Target, an Hpt domain-containing protein from Sinomicrobium: MPYSLEKLEELSDGDRDFITSVVSVFVEETPADMKELEQAVQTGDFDAIYRHAHKIKPNVDLLGMEETTSLIRVLETKAKEHTDISGIKGMYAEVKEQIREVITELKTDFAL

Starting antibody Fv, with VH and VL each numbered sequentially: VH: QITLKESGPTLVKPTQTLTLTCTVSGFSLTRYAVHWIRQPPGKALEWLGVIGSLDSKRYNAAFMSRLTITKDNSKNQVVLTMNNMDPVDTATYYCAREDRGSLSFDYWGQGTLVTVSS VL: DIQMTQSPSSLSASVGDRVTITCKASQDIDDELAWYQQKPGKAPKLLIYDASKRATGVPDRFSGSGYGTDFTFTISSLQPEDIATYFCQQVLSTPYTFGQGTKLEIK

All structures and binding outcomes below were computed, not measured.

## Mutant 1: VH R100S

With VH R100S, predicted affinity fell far below that of the starting sequence. The arginine, in CDR-H3, had formed salt bridges with target E105 and D109 and rested against target T108. Serine has neither the charge nor the reach to pair with these acidic helix residues, which probably explains why the mutant could not be placed reliably on the target.

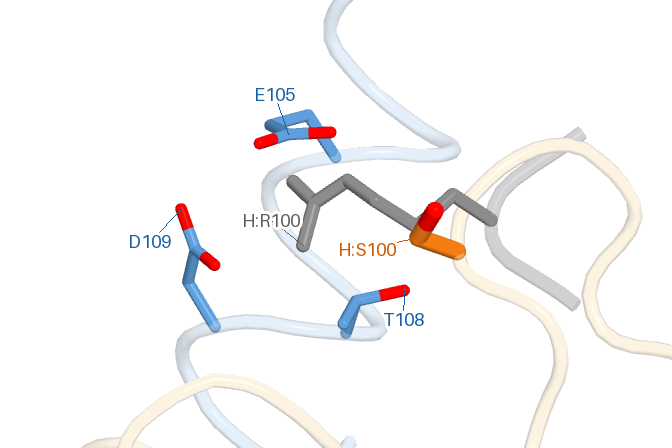
VH R100S with target E105, T108 and D109, showing the old side chain in gray, the new one in orange and the target residues in blue. The close-ups each come from a single predicted structure, whose polar contacts are dashed; only those that persist from model to model count as bonds in the text.

## Mutant 2: VH S53K

VH S53K came out far behind the parent sequence in the prediction. In CDR-H2, the serine had hydrogen-bonded to target D109 and, backbone to backbone, to target T108. No dependable complex was obtained with lysine. Although a positive charge might seem to suit this acidic patch, the long side chain may not have fitted where the backbones approached so closely.

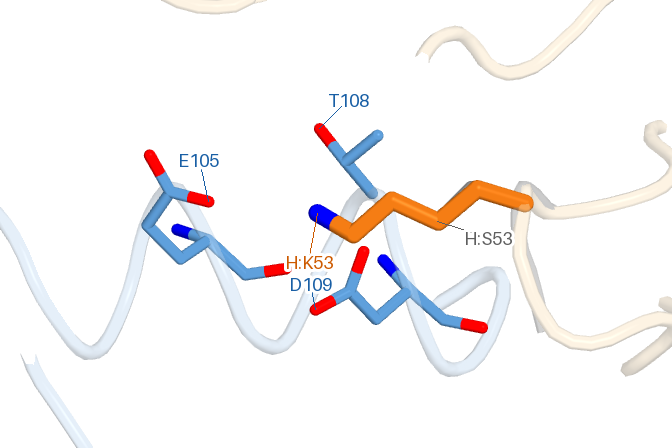
VH S53K overlaid on the parent pose, with target E105, T108 and D109.

## Mutant 3: VH K57T

Predicted affinity rose with VH K57T, and this mutant became the parent sequence. Lysine and threonine alike only grazed target A111 from this CDR-H2 position, and the neighboring VH R58 lost its packing against that alanine. The contacts did not explain the gain.

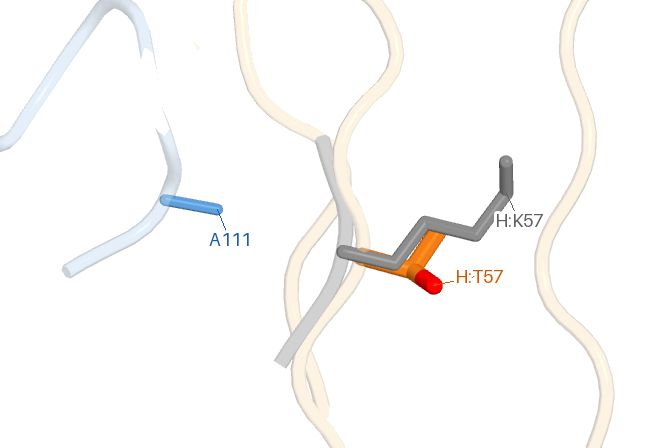
VH K57T beside target A111.

## Mutant 4: VH R100G

VH R100G was computed to be strongly unfavorable. Glycine left no side chain to pair with target E105 and D109 or to cover target T108, and the binding mode became uncertain. Extra flexibility in CDR-H3 may have contributed, but the similar result with serine pointed to loss of the arginine as the shared cause.

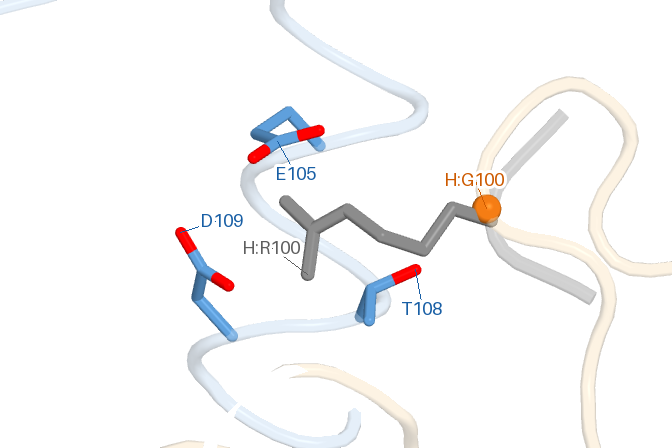
VH R100G with target E105, T108 and D109.

## Mutant 5: VH R100Y and G101S

Predicted affinity was far lower when VH R100Y was combined with VH G101S. In the parent sequence, VH R100 had paired with target E105 and D109, while VH G101 had only brushed target T104. The mutant had no trustworthy placement. Tyrosine offers bulk but no positive charge, so the result fitted a need for the salt bridges, although a cost from VH G101S could not be excluded.

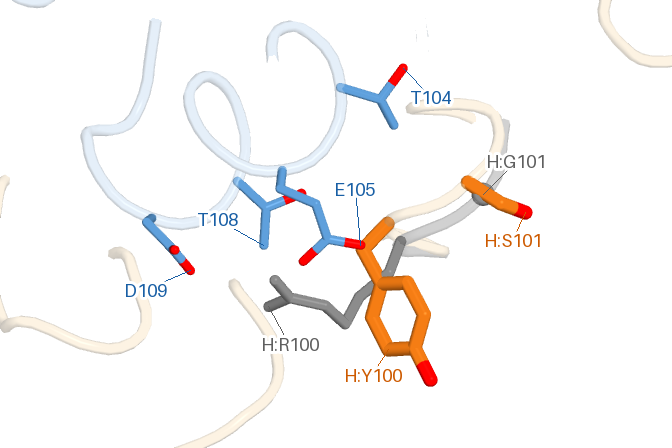
VH R100Y and G101S overlaid on the parent pose, with target T104, E105, T108 and D109.

## Mutant 6: VH E98I

The modelled interface deteriorated sharply with VH E98I. This CDR-H3 glutamate had hydrogen-bonded to target T108, a bond that the nonpolar side chain of isoleucine cannot make. Its loss was a plausible cause, as was a poor fit of the branched side chain, but the mutant complex was too uncertain to tell them apart.

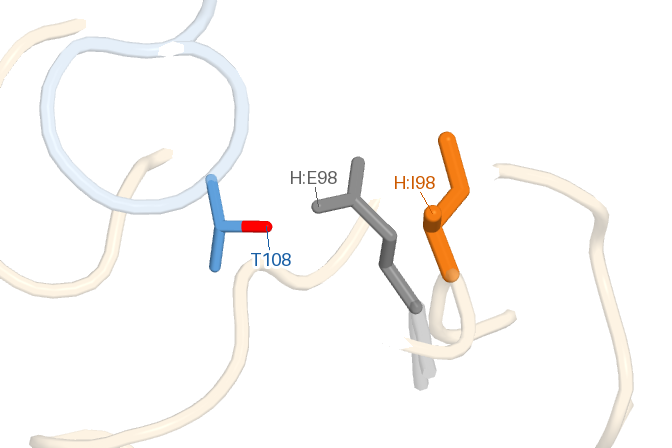
VH E98I beside target T108.

## Mutant 7: VH G52A and VL L92F

Together, VH G52A and VL L92F came out behind in the prediction. VH G52, in CDR-H2, had made only glancing contact with target T108, D109 and A111. Alanine packed against target F110 and A111, but VH V50 lost its packing with target A111, and VH S53 lost its backbone hydrogen bond to target T108.

In CDR-L3, phenylalanine kept the backbone hydrogen bond that VL L92 had made to target K107, and VL E32 gained a salt bridge to that lysine. The added methyl group may have nudged CDR-H2 out of position, but neither change was tested alone.

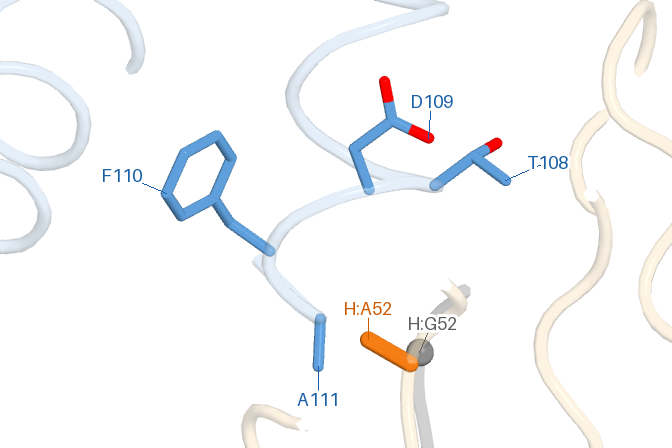
VH G52A with target T108, D109, F110 and A111.

## Mutant 8: VH S53T and S56N

The modelled interface improved with VH S53T and VH S56N, and both CDR-H2 changes were carried forward. Threonine, which retains a hydroxyl, preserved the hydrogen bonds of VH S53 to target D109 and the backbone of target T108. Asparagine lay against target F110 as VH S56 had, and its longer polar side chain added a hydrogen bond to target T20.

Nearby, VH L54 gained a backbone hydrogen bond to target R16, and VH R58 regained its packing with target A111. The broader network probably helped, though the gain could not be assigned to either change.

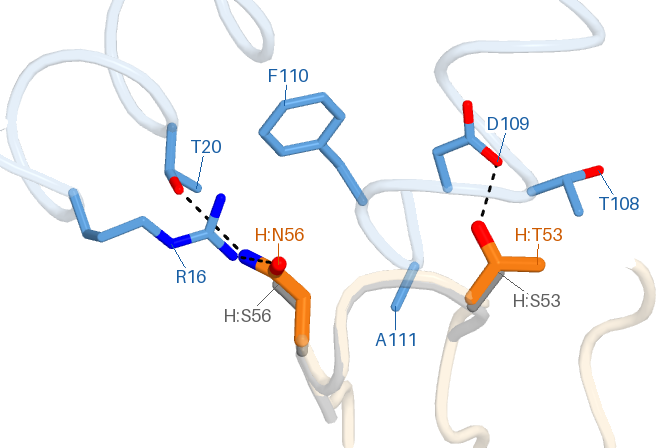
VH S53T and S56N with target R16, T20, T108, D109, F110 and A111.

## Mutant 9: VH G52T and VL D30G

Pairing VH G52T with VL D30G made predicted affinity fall steeply, and no reliable complex emerged. Threonine put a branched side chain where glycine had skimmed target T108, D109 and A111. In CDR-L1, the other change removed the aspartate that had formed a salt bridge with target K35. Crowding, the lost charge pair or both could have been responsible.

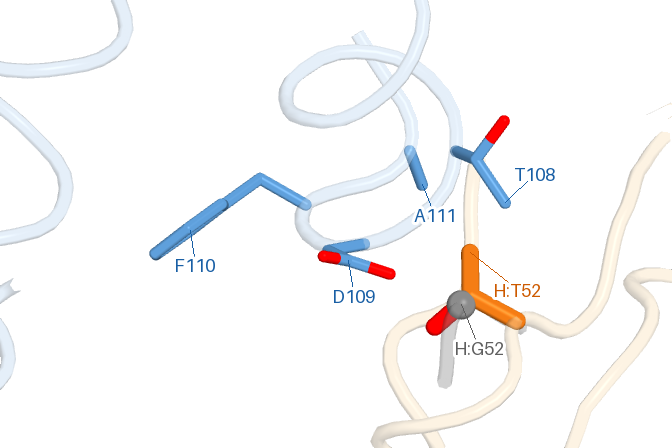
VH G52T with target T108, D109, F110 and A111.

## Mutant 10: VH L54D

VH L54D was computed to be highly unfavorable. The CDR-H2 leucine had nestled against target D109 and F110, while its backbone hydrogen-bonded to target R16 and the backbone of target D109. The mutant's contacts could not be established. Aspartate would be expected to give up nonpolar packing and bring a negative charge close to target D109, a likely reason for the drop.

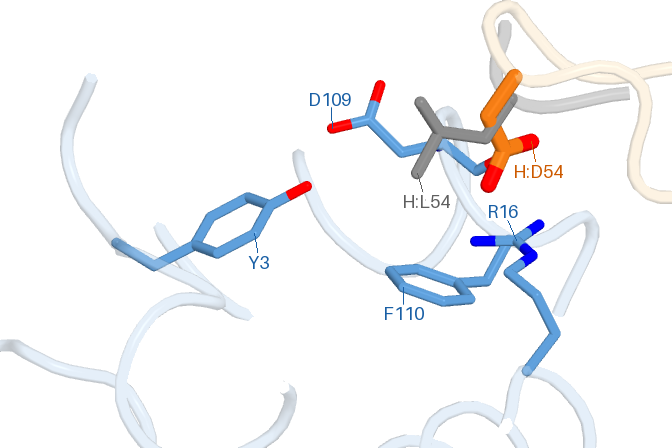
VH L54D overlaid on the parent pose, with target Y3, R16, D109 and F110.

## Mutant 11: VH G52L and VL D30E

The mutant carrying VH G52L and VL D30E came out far behind in the prediction, with no well-defined binding mode. Glutamate kept the charge with which VL D30 had engaged target K35, whereas leucine added considerable bulk near target T108, D109 and A111. This made crowding at VH position 52 the more likely cause, although the longer acid could also have disturbed the salt bridge.

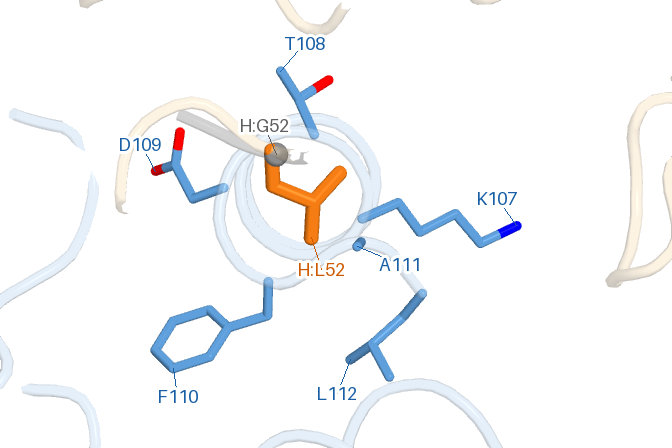
VH G52L overlaid on the parent pose, with target K107 through L112.

## Mutant 12: VH V50W and VL D30T

Predicted affinity was much lower with VH V50W and VL D30T. The CDR-H2 valine had sat against target A111, and the aspartate had paired with target K35. Tryptophan may have been too large for the valine's space, and threonine could not supply a salt bridge. The mutant's position on the target was unresolved, and the effects of the changes could not be separated.

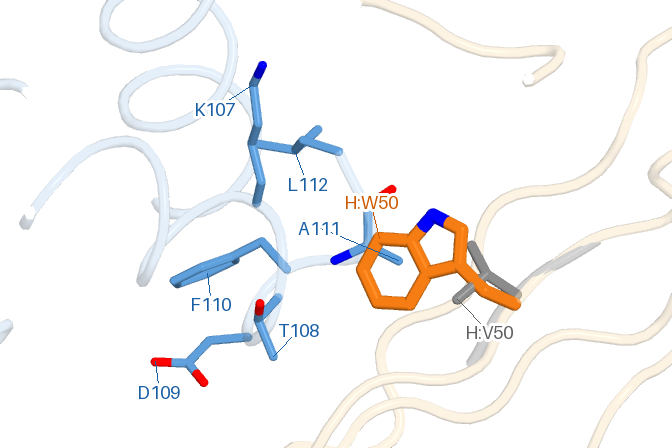
VH V50W overlaid on the parent pose, with target K107 through L112.

## Mutant 13: VH R58N

VH R58N was computed to be favorable and joined the parent sequence. Arginine at this CDR-H2 position had simply leaned on target A111. Asparagine kept that packing and added a hydrogen bond to the alanine's backbone. A short amide appeared better matched than a long, charged side chain to the main chain of the target's terminal loop.

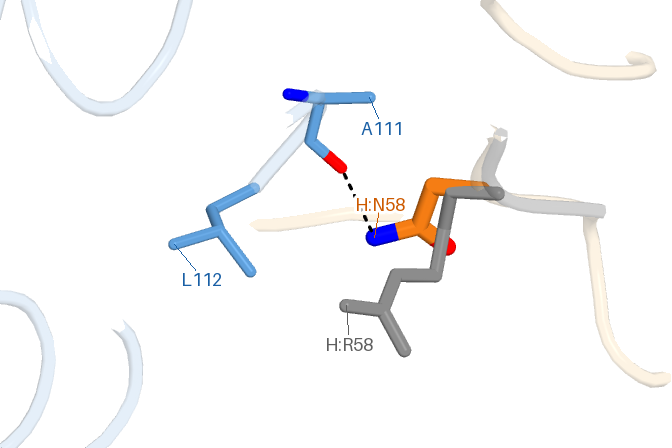
VH R58N with target A111 and L112.

## Mutant 14: VH L103V

Predicted affinity fell with VH L103V, so leucine was retained. From CDR-H3, it had packed against target T104 and K107, whereas valine made only faint contact with the lysine. VL V91 gained a backbone hydrogen bond to target K107, which apparently did not compensate. Both side chains are nonpolar, so the shorter reach of valine was the likely problem.

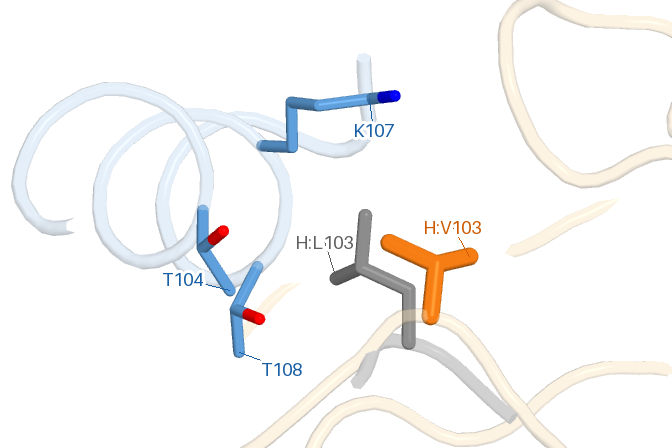
VH L103V with target T104, K107 and T108.

## Mutant 15: VL T94L

VL T94L came out ahead in the prediction and was carried forward. The CDR-L3 threonine had scarcely reached target L112, but leucine settled against it. VL Y96 lost its hydrogen bond to the backbone of the same target residue, which suggested that the new leucine-to-leucine contact was worth more than that bond.

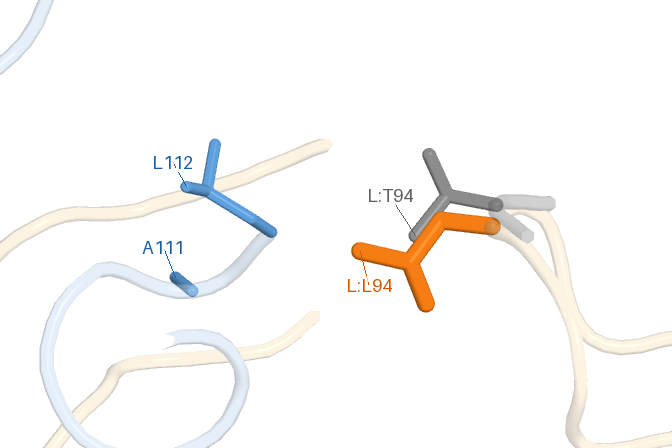
VL T94L with target A111 and L112.

## Mutant 16: VL L92R

Predicted affinity was essentially unchanged by VL L92R, and the parent sequence was kept. The backbone hydrogen bond to target K107 survived, as it had with phenylalanine. Arginine brought a positive charge close to target K35, while VL E32 gained a salt bridge with target K107. The repulsion and the attraction may have roughly cancelled.

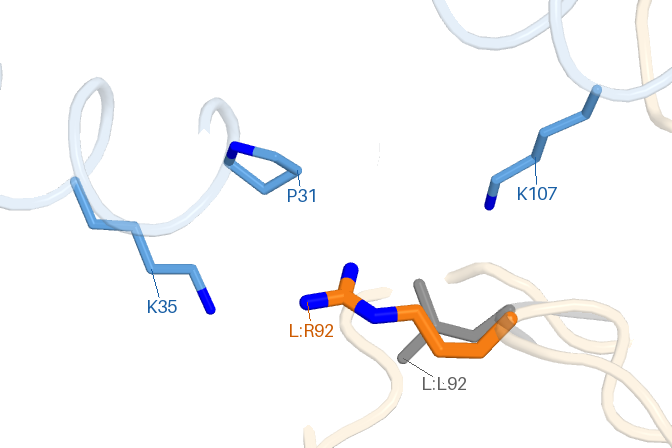
VL L92R with target P31, K35 and K107.

## Mutant 17: VH L54F

VH L54F came out about level with the parent sequence in the prediction and was not adopted. Like leucine, phenylalanine lay against target D109 and F110 and made backbone hydrogen bonds to target R16 and D109. Taken with the aspartate result, this suggested that the position needed a nonpolar side chain but gained little from a larger one.

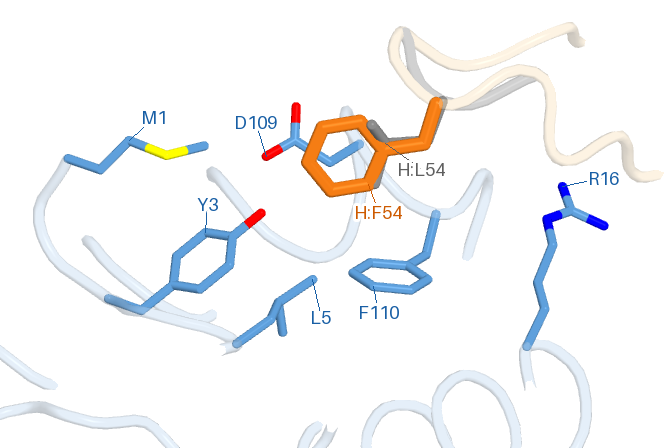
VH L54F with target M1, Y3, L5, R16, D109 and F110.

## Final sequence and design guidance

The best design overall was mutant 15, which carried VH S53T, S56N, K57T and R58N together with VL T94L. Its predicted affinity was far higher than that of the starting sequence, and its interface was modelled with confidence.

Final sequence: VH: QITLKESGPTLVKPTQTLTLTCTVSGFSLTRYAVHWIRQPPGKALEWLGVIGTLDNTNYNAAFMSRLTITKDNSKNQVVLTMNNMDPVDTATYYCAREDRGSLSFDYWGQGTLVTVSS VL: DIQMTQSPSSLSASVGDRVTITCKASQDIDDELAWYQQKPGKAPKLLIYDASKRATGVPDRFSGSGYGTDFTFTISSLQPEDIATYFCQQVLSLPYTFGQGTKLEIK

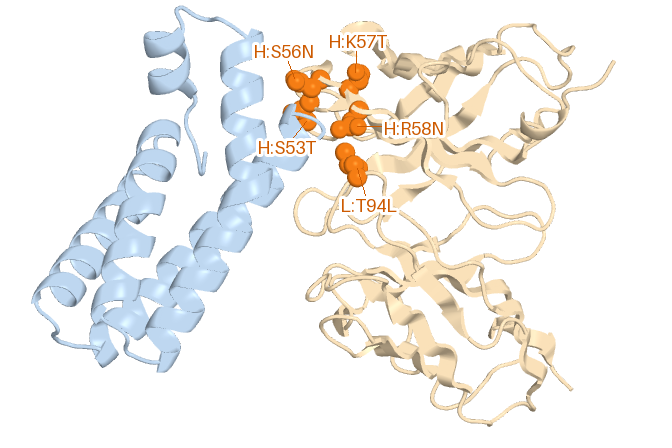
The whole final complex, with the target in pale blue, the binder in pale orange and the side chains that differ from the start as orange spheres.

The predictions favored a binder that gripped the end of the target's last helix, from T104 to F110, and the loop residues A111 and L112 beyond it. In CDR-H3, this meant arginine at VH 100 for target E105 and D109, glutamate at VH 98 to hydrogen-bond with target T108, and a nonpolar side chain with leucine's reach at VH 103 for target T104 and K107.

In CDR-H2, the predictions favored a small hydroxyl-bearing residue at VH 53, leucine or phenylalanine at VH 54, and asparagine at VH 58 for the backbone of target A111. Asparagine at VH 56, tested only alongside VH S53T, lay against target F110 and in the final model hydrogen-bonded to target R16 rather than T20. Threonine was preferred to lysine at VH 57 for no evident reason. In CDR-L3, leucine at VL 94 suited target L112, while VL 92 bonded through its backbone and tolerated arginine.

The predictions argued against removing the charge at VH 100, shortening VH 103, or introducing isoleucine at VH 98, lysine at VH 53 or aspartate at VH 54. Mutants that enlarged VH V50 or G52, or replaced VL D30, also had lower predicted affinity. Those changes were only tested in pairs, so keeping the valine, the glycine and the aspartate facing target K35 was the cautious choice.